Editing a nanobody against the Spt6 SH2 domain

The starting design was a 120-residue nanobody that lay across a helix and neighbouring strands of its target, the SH2 domain of transcription elongation factor Spt6 from Emericella nidulans. Every structure and effect on binding described here was computed by a predictive model, not measured.

Target sequence: PLFRPFNSTQAVEFLGSQSRGDVVIRPSSKGPDHLAVTWKVADGIFQHIDVLELDKENEFSVGRTLKVGGRFTYSDLDDLIFNHVKAMAKKVDEMMLHEKY

Starting nanobody: QVQLQESGGGLVQAGGSLRLSCAASGSISSIFLMGWYRQAPGKEREQVAGILRDGYTSYADSVKGRFTISRDNDTVYLQMNSLKPEDTAVYYCAALQFPDDGSGEINEYWGQGTQVTVSS

Predicted starting complex, target first:
Amino acid sequence: PLFRPFNSTQAVEFLGSQSRGDVVIRPSSKGPDHLAVTWKVADGIFQHIDVLELDKENEFSVGRTLKVGGRFTYSDLDDLIFNHVKAMAKKVDEMMLHEKY
Amino acid sequence: QVQLQESGGGLVQAGGSLRLSCAASGSISSIFLMGWYRQAPGKEREQVAGILRDGYTSYADSVKGRFTISRDNDTVYLQMNSLKPEDTAVYYCAALQFPDDGSGEINEYWGQGTQVTVSS
Repeated sequence: PLFRPFNSTQAVEFLGSQSRGDVVIRPSSKGPDHLAVTWKVADGIFQHIDVLELDKENEFSVGRTLKVGGRFTYSDLDDLIFNHVKAMAKKVDEMMLHEKY
Repeated sequence: QVQLQESGGGLVQAGGSLRLSCAASGSISSIFLMGWYRQAPGKEREQVAGILRDGYTSYADSVKGRFTISRDNDTVYLQMNSLKPEDTAVYYCAALQFPDDGSGEINEYWGQGTQVTVSS
């Protein structure tokens, strides 16, 4: 997963030129135990996902347990991106007949 | 909660036209996508057309050039021209919404469906 030292505005600006479904992982304004994932849902449509980090090995590592919304738990960022974000992206693509080109 | 109400279905001769409507009501802010699906007896439900909040539209190949999706405020329309017997199906309106809780989850809503029957 792509980590960038962006705020939410910078993440949206960066993703504007990227592909639908792309994400940026970034610092969260909620504090040092949080990350944010910004997801390009479609052209002009972006979502920011709050991620709470638990069980950090040290102050500077990514937490070993990642929580999203009060009910989803993931073991690492790859798990979260693949099983949370990409799953939602697939639902969007199924509803919008995804046209490549 | 969002409620979707379809209307405009019916019986029509091949070559004819129908216009379906889907009115959205309730907590409709942050709906970002509305679309139409259809299901014929014995077949899987298939996507027909979709419209994003910013106006982008897409269509199934089987209906392209004959069907047009459009939006006016909280109502989405499907104009169906040059209808064929194979268009016979129950047509469903659907909507996707982001809840305001930071999870990025998607709420999915469906109407009850409206029958379209195209006779030869």

Residues are numbered sequentially along each chain, not by an antibody scheme. The binder's Phe32, Leu33, Leu52 and Leu96 covered a hydrophobic patch around target Val92, Met95 and Met96. In CDR3, Phe98 rested against target Trp39, while binder Glu105 and Glu108 formed salt bridges with target Arg71 and Lys91, respectively. A script chose the edits, and each variant was built from and compared with the best design so far, the incumbent.

The edit p.Phe98Tyr, in CDR3, ranked lower than the starting design. Phenylalanine had touched target Trp39, Val41 and Gln47, whereas tyrosine kept Gln47 and traded the others for Met88. Its added hydroxyl may have been hard to accommodate in such greasy surroundings.

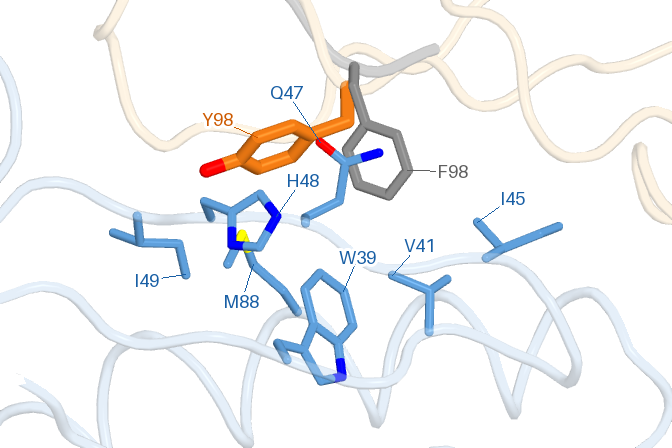
The p.Phe98Tyr edit, with the old side chain in gray, the new one in orange and target residues including Trp39, Val41, Gln47 and Met88 in blue. Here and below, any dashes link polar atoms that lie close in one sampled model; the text goes by what most predictions agree on, which may be fewer bonds.

Next door, p.Gln97Arg was predicted to be harmless but brought no gain, so it was not kept. Neither side chain made lasting contact with the target, which probably left the new charge with little to do.

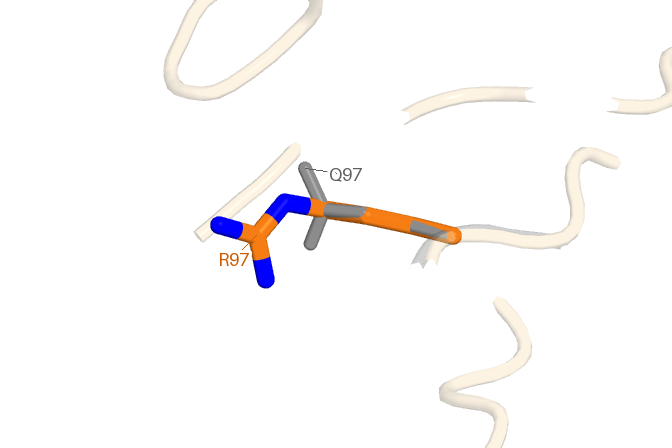
The p.Gln97Arg edit, with no target residue near enough to draw.

In CDR2, p.Ile51Leu scored about level with the incumbent and was set aside. The edit exchanged similar hydrophobic side chains, neither of which steadily engaged the target.

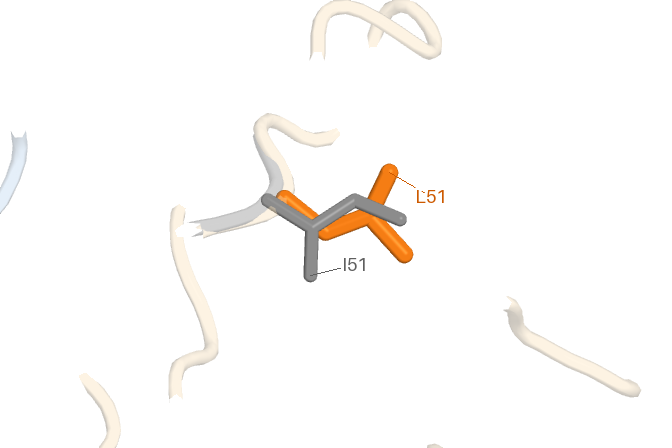
The p.Ile51Leu edit, with no target residue close enough to appear.

The CDR3 edit p.Glu108Tyr was predicted to impair binding. Glutamate had formed a salt bridge with Lys91 on the target helix. Tyrosine still lay against that lysine, but a neutral ring was apparently a poor substitute for an opposite charge.

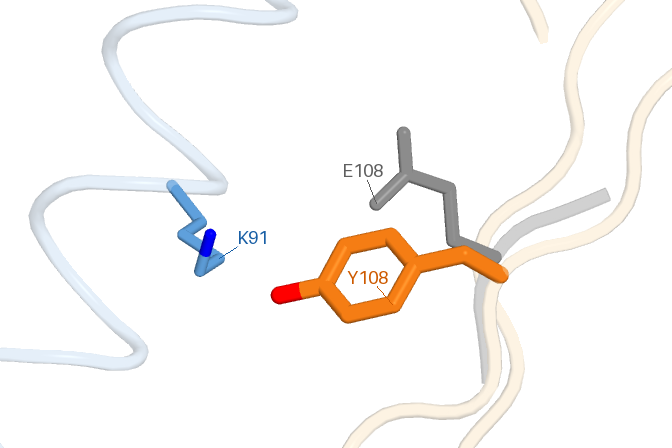
The p.Glu108Tyr edit beside target Lys91.

With p.Phe32Asn in CDR1, the variant scored below the incumbent. The aromatic ring had reached target Val41 and Val92, while the small, polar asparagine met Ile45 instead. Binder Phe98 also lost touch with target Trp39, so poorer coverage of the hydrophobic surface was a plausible cause.

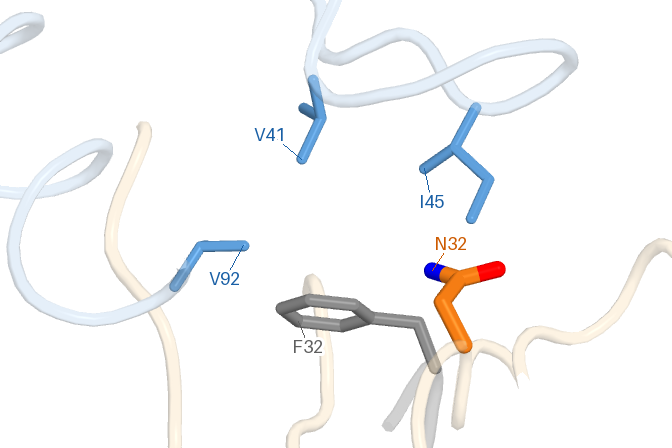
The p.Phe32Asn edit with target Val41, Ile45 and Val92.

Combining p.Leu33Val in CDR1 with p.Ser103Tyr in CDR3 gave a variant that ranked far lower. Valine retained target Met95 and Met96 and added Val92. Position 103 gave up its backbone hydrogen bond to target His84, bonding instead to Arg26 and the backbone of His48 and lying along the target strand from His48 to Asp50. Binder Gly102 lost its backbone bond to target Asp50. The altered loop contacts may have cost more than they supplied, though this variant could not separate the two edits.

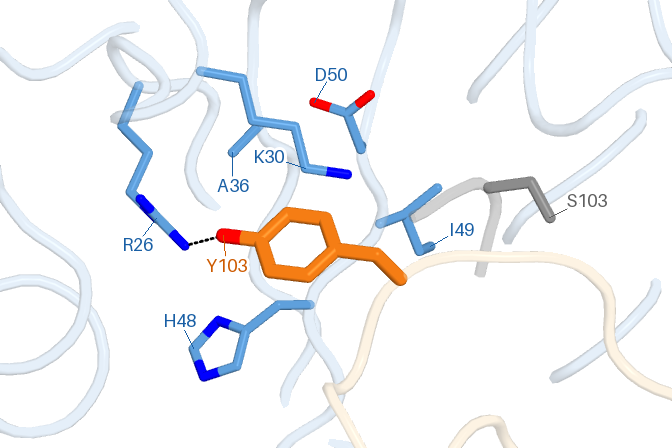
The p.Ser103Tyr edit, with the old binder laid onto the new pose, near target Arg26, His48, Ile49 and Asp50.

The CDR2 edit p.Tyr59Phe left the ranking essentially unchanged. Tyrosine had only grazed target Leu97 and Glu99, and phenylalanine just brushed Leu97, suggesting that the hydroxyl contributed little.

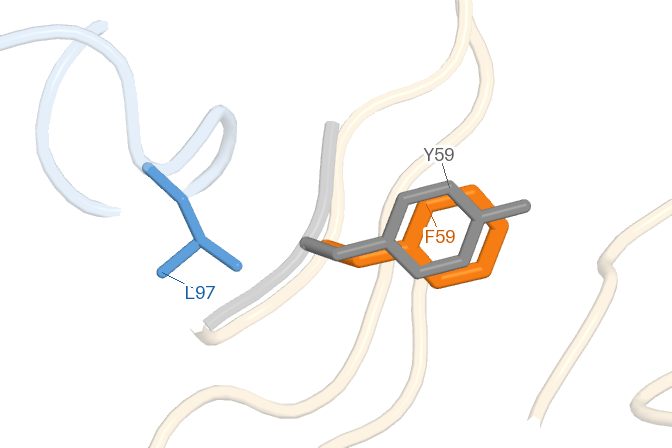
The p.Tyr59Phe edit near target Leu97.

The same exchange nearby, p.Tyr56Phe, was also predicted to be neutral. Glancing contacts with target Met96 and Glu99 gave way to firmer ones with Met96 and Tyr101, and binder Ser58 gained a hydrogen bond to the target's Met96 backbone. These additions brought no evident advantage, and the starting design remained the incumbent.

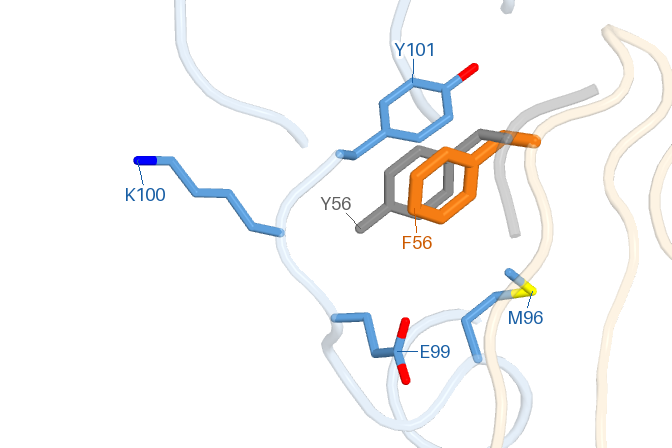
The p.Tyr56Phe edit with target Met96, Glu99 and Tyr101.

Together, p.Phe32Val in CDR1 and p.Tyr56Val in CDR2 ranked higher, and this variant became the incumbent. Position 32 moved from target Val41 and Val92 to Ile45, while position 56, previously at the fringe, settled against target Tyr101. Binder Asp54 reached target Ile45 and binder Ser58 bonded to the target's Met96 backbone, although hydrogen bonds from binder Tyr37 and Ser103 disappeared. Smaller hydrophobic side chains may have let CDR2 sit closer, but neither edit could be credited alone.

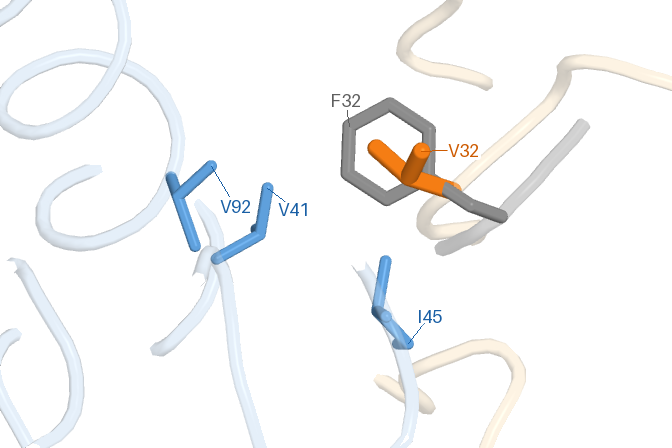
The p.Phe32Val edit with target Val41, Ile45 and Val92.

The CDR3 pair p.Asp100Pro and p.Ile106Leu scored below this new incumbent. Position 100 had no stable target contact before or after, and leucine at 106 kept target Met88 while adding Lys91. Among other losses, binder Pro99 no longer made its backbone hydrogen bond to target Gln47. A second consecutive proline might have constrained the loop, though either edit could have been responsible.

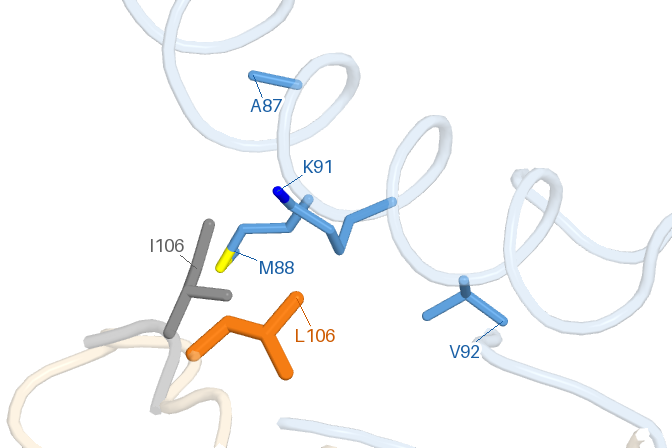
The p.Ile106Leu edit among target Ala87, Met88, Lys91 and Val92.

In CDR2, p.Arg53Ile was predicted to be very harmful. Both side chains leaned on target Ile45, but binder Val32 lost its own contact there, and binder Ser58 parted from target Glu99. These small shifts did not readily explain so large a drop.

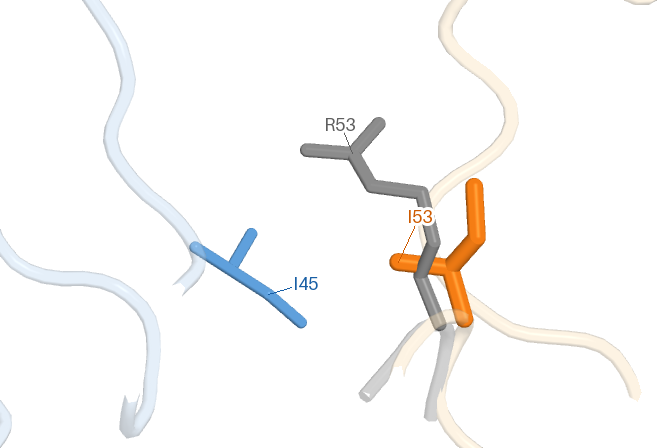
The p.Arg53Ile edit beside target Ile45.

Tried again on the incumbent carrying Val32 and Val56, p.Phe98Tyr ranked far lower. Tyrosine preserved contacts with target Trp39, Val41, Gln47 and Val92 but lost Met88, and the binder's framework Gln47 lost a hydrogen bond to the target's Met95 backbone. The details differed from the earlier attempt, making a hydroxyl in a largely nonpolar pocket the likelier shared problem.

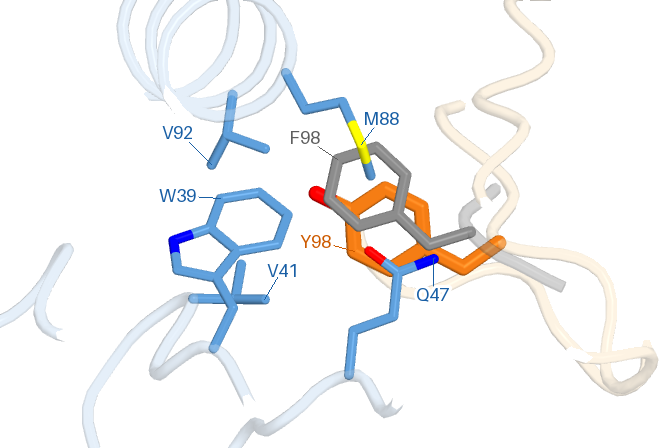
The p.Phe98Tyr edit with target Trp39, Val41, Gln47, Met88 and Val92.

The CDR3 edit p.Asp100Asn scored far below the incumbent. Neither residue held a steady contact with the target, yet contacts elsewhere fell away, including that of binder Phe98 with target Met88. Aspartate may have helped shape the loop, but direct contacts offered no explanation.

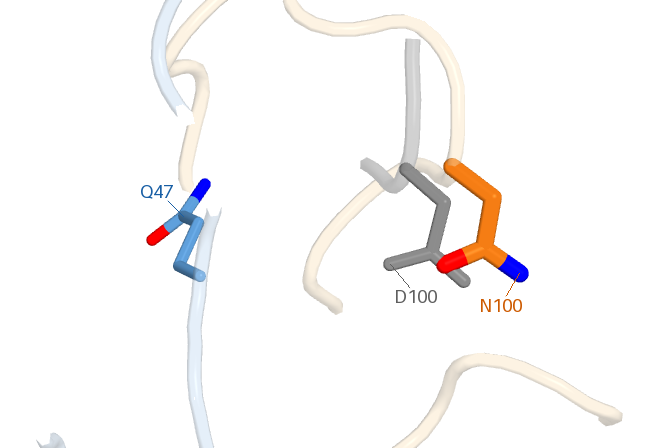
The p.Asp100Asn edit near target Gln47.

At the base of CDR3, p.Leu96Phe was predicted to impair binding severely. Leucine had fitted against Lys91, Val92 and Met95 on the target helix, whereas phenylalanine retained only Met95. Binder Arg53 and Asp54 also came away from target Ile45, as though the bulkier ring had disturbed how the nanobody was seated.

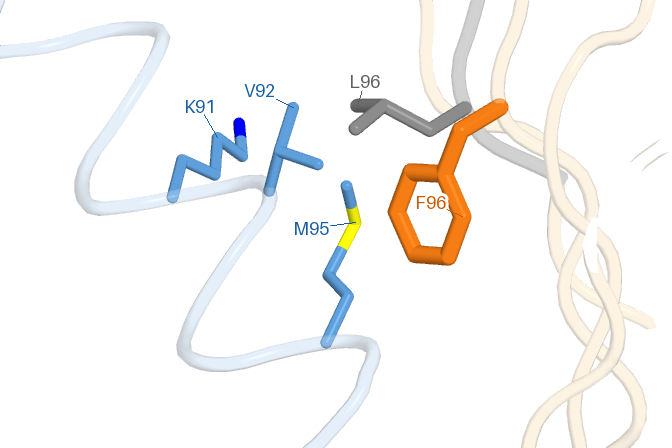
The p.Leu96Phe edit with target Lys91, Val92 and Met95.

On its own, p.Leu33Val in CDR1 scored above the incumbent and was carried forward. The shorter side chain kept target Met95 and Met96 but released Val92, while binder Val32 and Phe98 lost touch with target Ile45 and Val41, respectively. Those losses did not explain the gain, though a less crowded fit was possible. The result cast suspicion on p.Ser103Tyr in the earlier pair, with the caveat that the background had since changed.

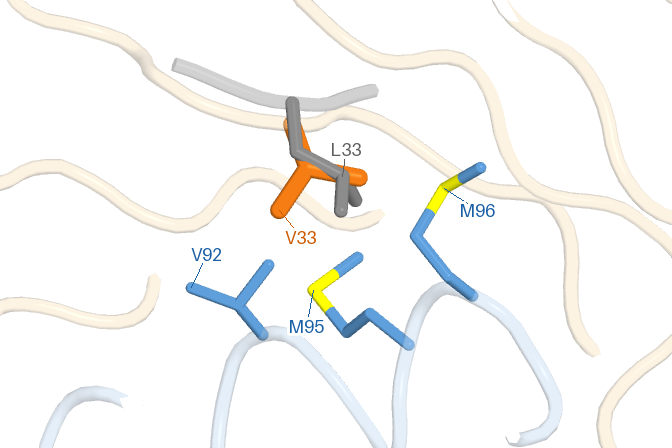
The p.Leu33Val edit with target Val92, Met95 and Met96.

Back in CDR3, p.Phe98Leu ranked about the same as the incumbent and was not adopted. Leucine maintained contact with target Trp39 and Gln47, gained Val41 and gave up Met88 and Val92. Taken with the tyrosine variants, this suggested that nonpolar character mattered more here than an aromatic ring.

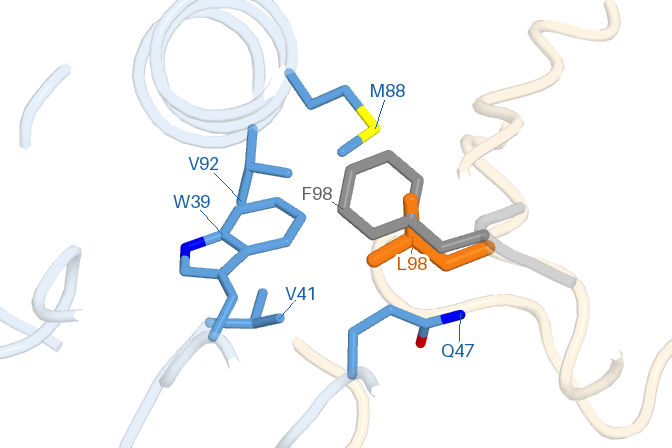
The p.Phe98Leu edit among target Trp39, Val41, Gln47, Met88 and Val92.

The CDR2 edit p.Asp54Asn was predicted to improve binding and was kept. Asparagine stayed against target Ile45 and added a hydrogen bond to the backbone of target Asp43. Its amide could donate a hydrogen bond where aspartate could not, and removing a negative charge near an acidic target residue may also have helped.

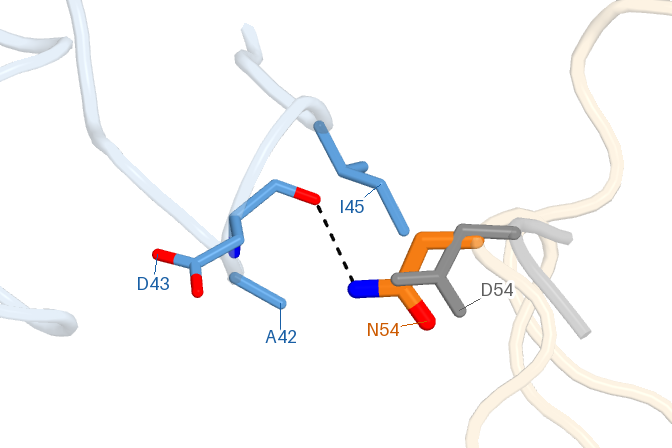
The p.Asp54Asn edit with target Ala42, Asp43 and Ile45.

That variant was the best overall, carrying p.Phe32Val, p.Leu33Val, p.Asp54Asn and p.Tyr56Val. It ranked far higher than the starting design, and its interface was predicted with confidence.

Final nanobody: QVQLQESGGGLVQAGGSLRLSCAASGSISSIVVMGWYRQAPGKEREQVAGILRNGVTSYADSVKGRFTISRDNDTVYLQMNSLKPEDTAVYYCAALQFPDDGSGEINEYWGQGTQVTVSS

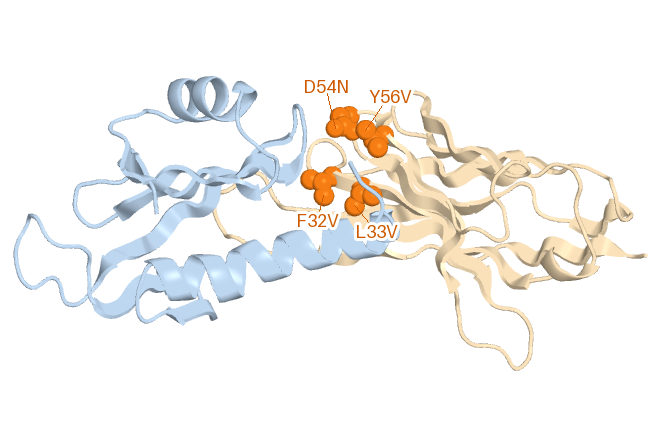
The whole final complex, with the target in pale blue, the binder in pale orange and side chains that differ from the start as orange spheres.

Against this target, the predictions favored compact hydrophobic side chains along the helix. Binder Val33, Leu52, Val56 and Leu96 covered the region around target Met95 and Met96, and valine at binder position 32 did well in combination with Val56. Binder position 98 called for a nonpolar residue, phenylalanine or leucine, beside target Trp39. Around this core, the predictions preferred an acid at binder position 108 facing target Lys91 and a neutral amide at 54 near target Asp43. The final model also paired binder Glu105 with target Arg71 and binder Lys64 with target Glu99, and anchored the CDR3 backbone to target Gln47, Asp50 and His84, though no edit tested these links in isolation.

The changes predicted to be harmful, and so best avoided in the binder, were tyrosine at 98 or 108, phenylalanine at 96, asparagine at 32 and probably tyrosine at 103. The predictions also favored retaining binder Arg53 and Asp100, whose replacement by isoleucine and asparagine, respectively, cost far more than their contacts suggested.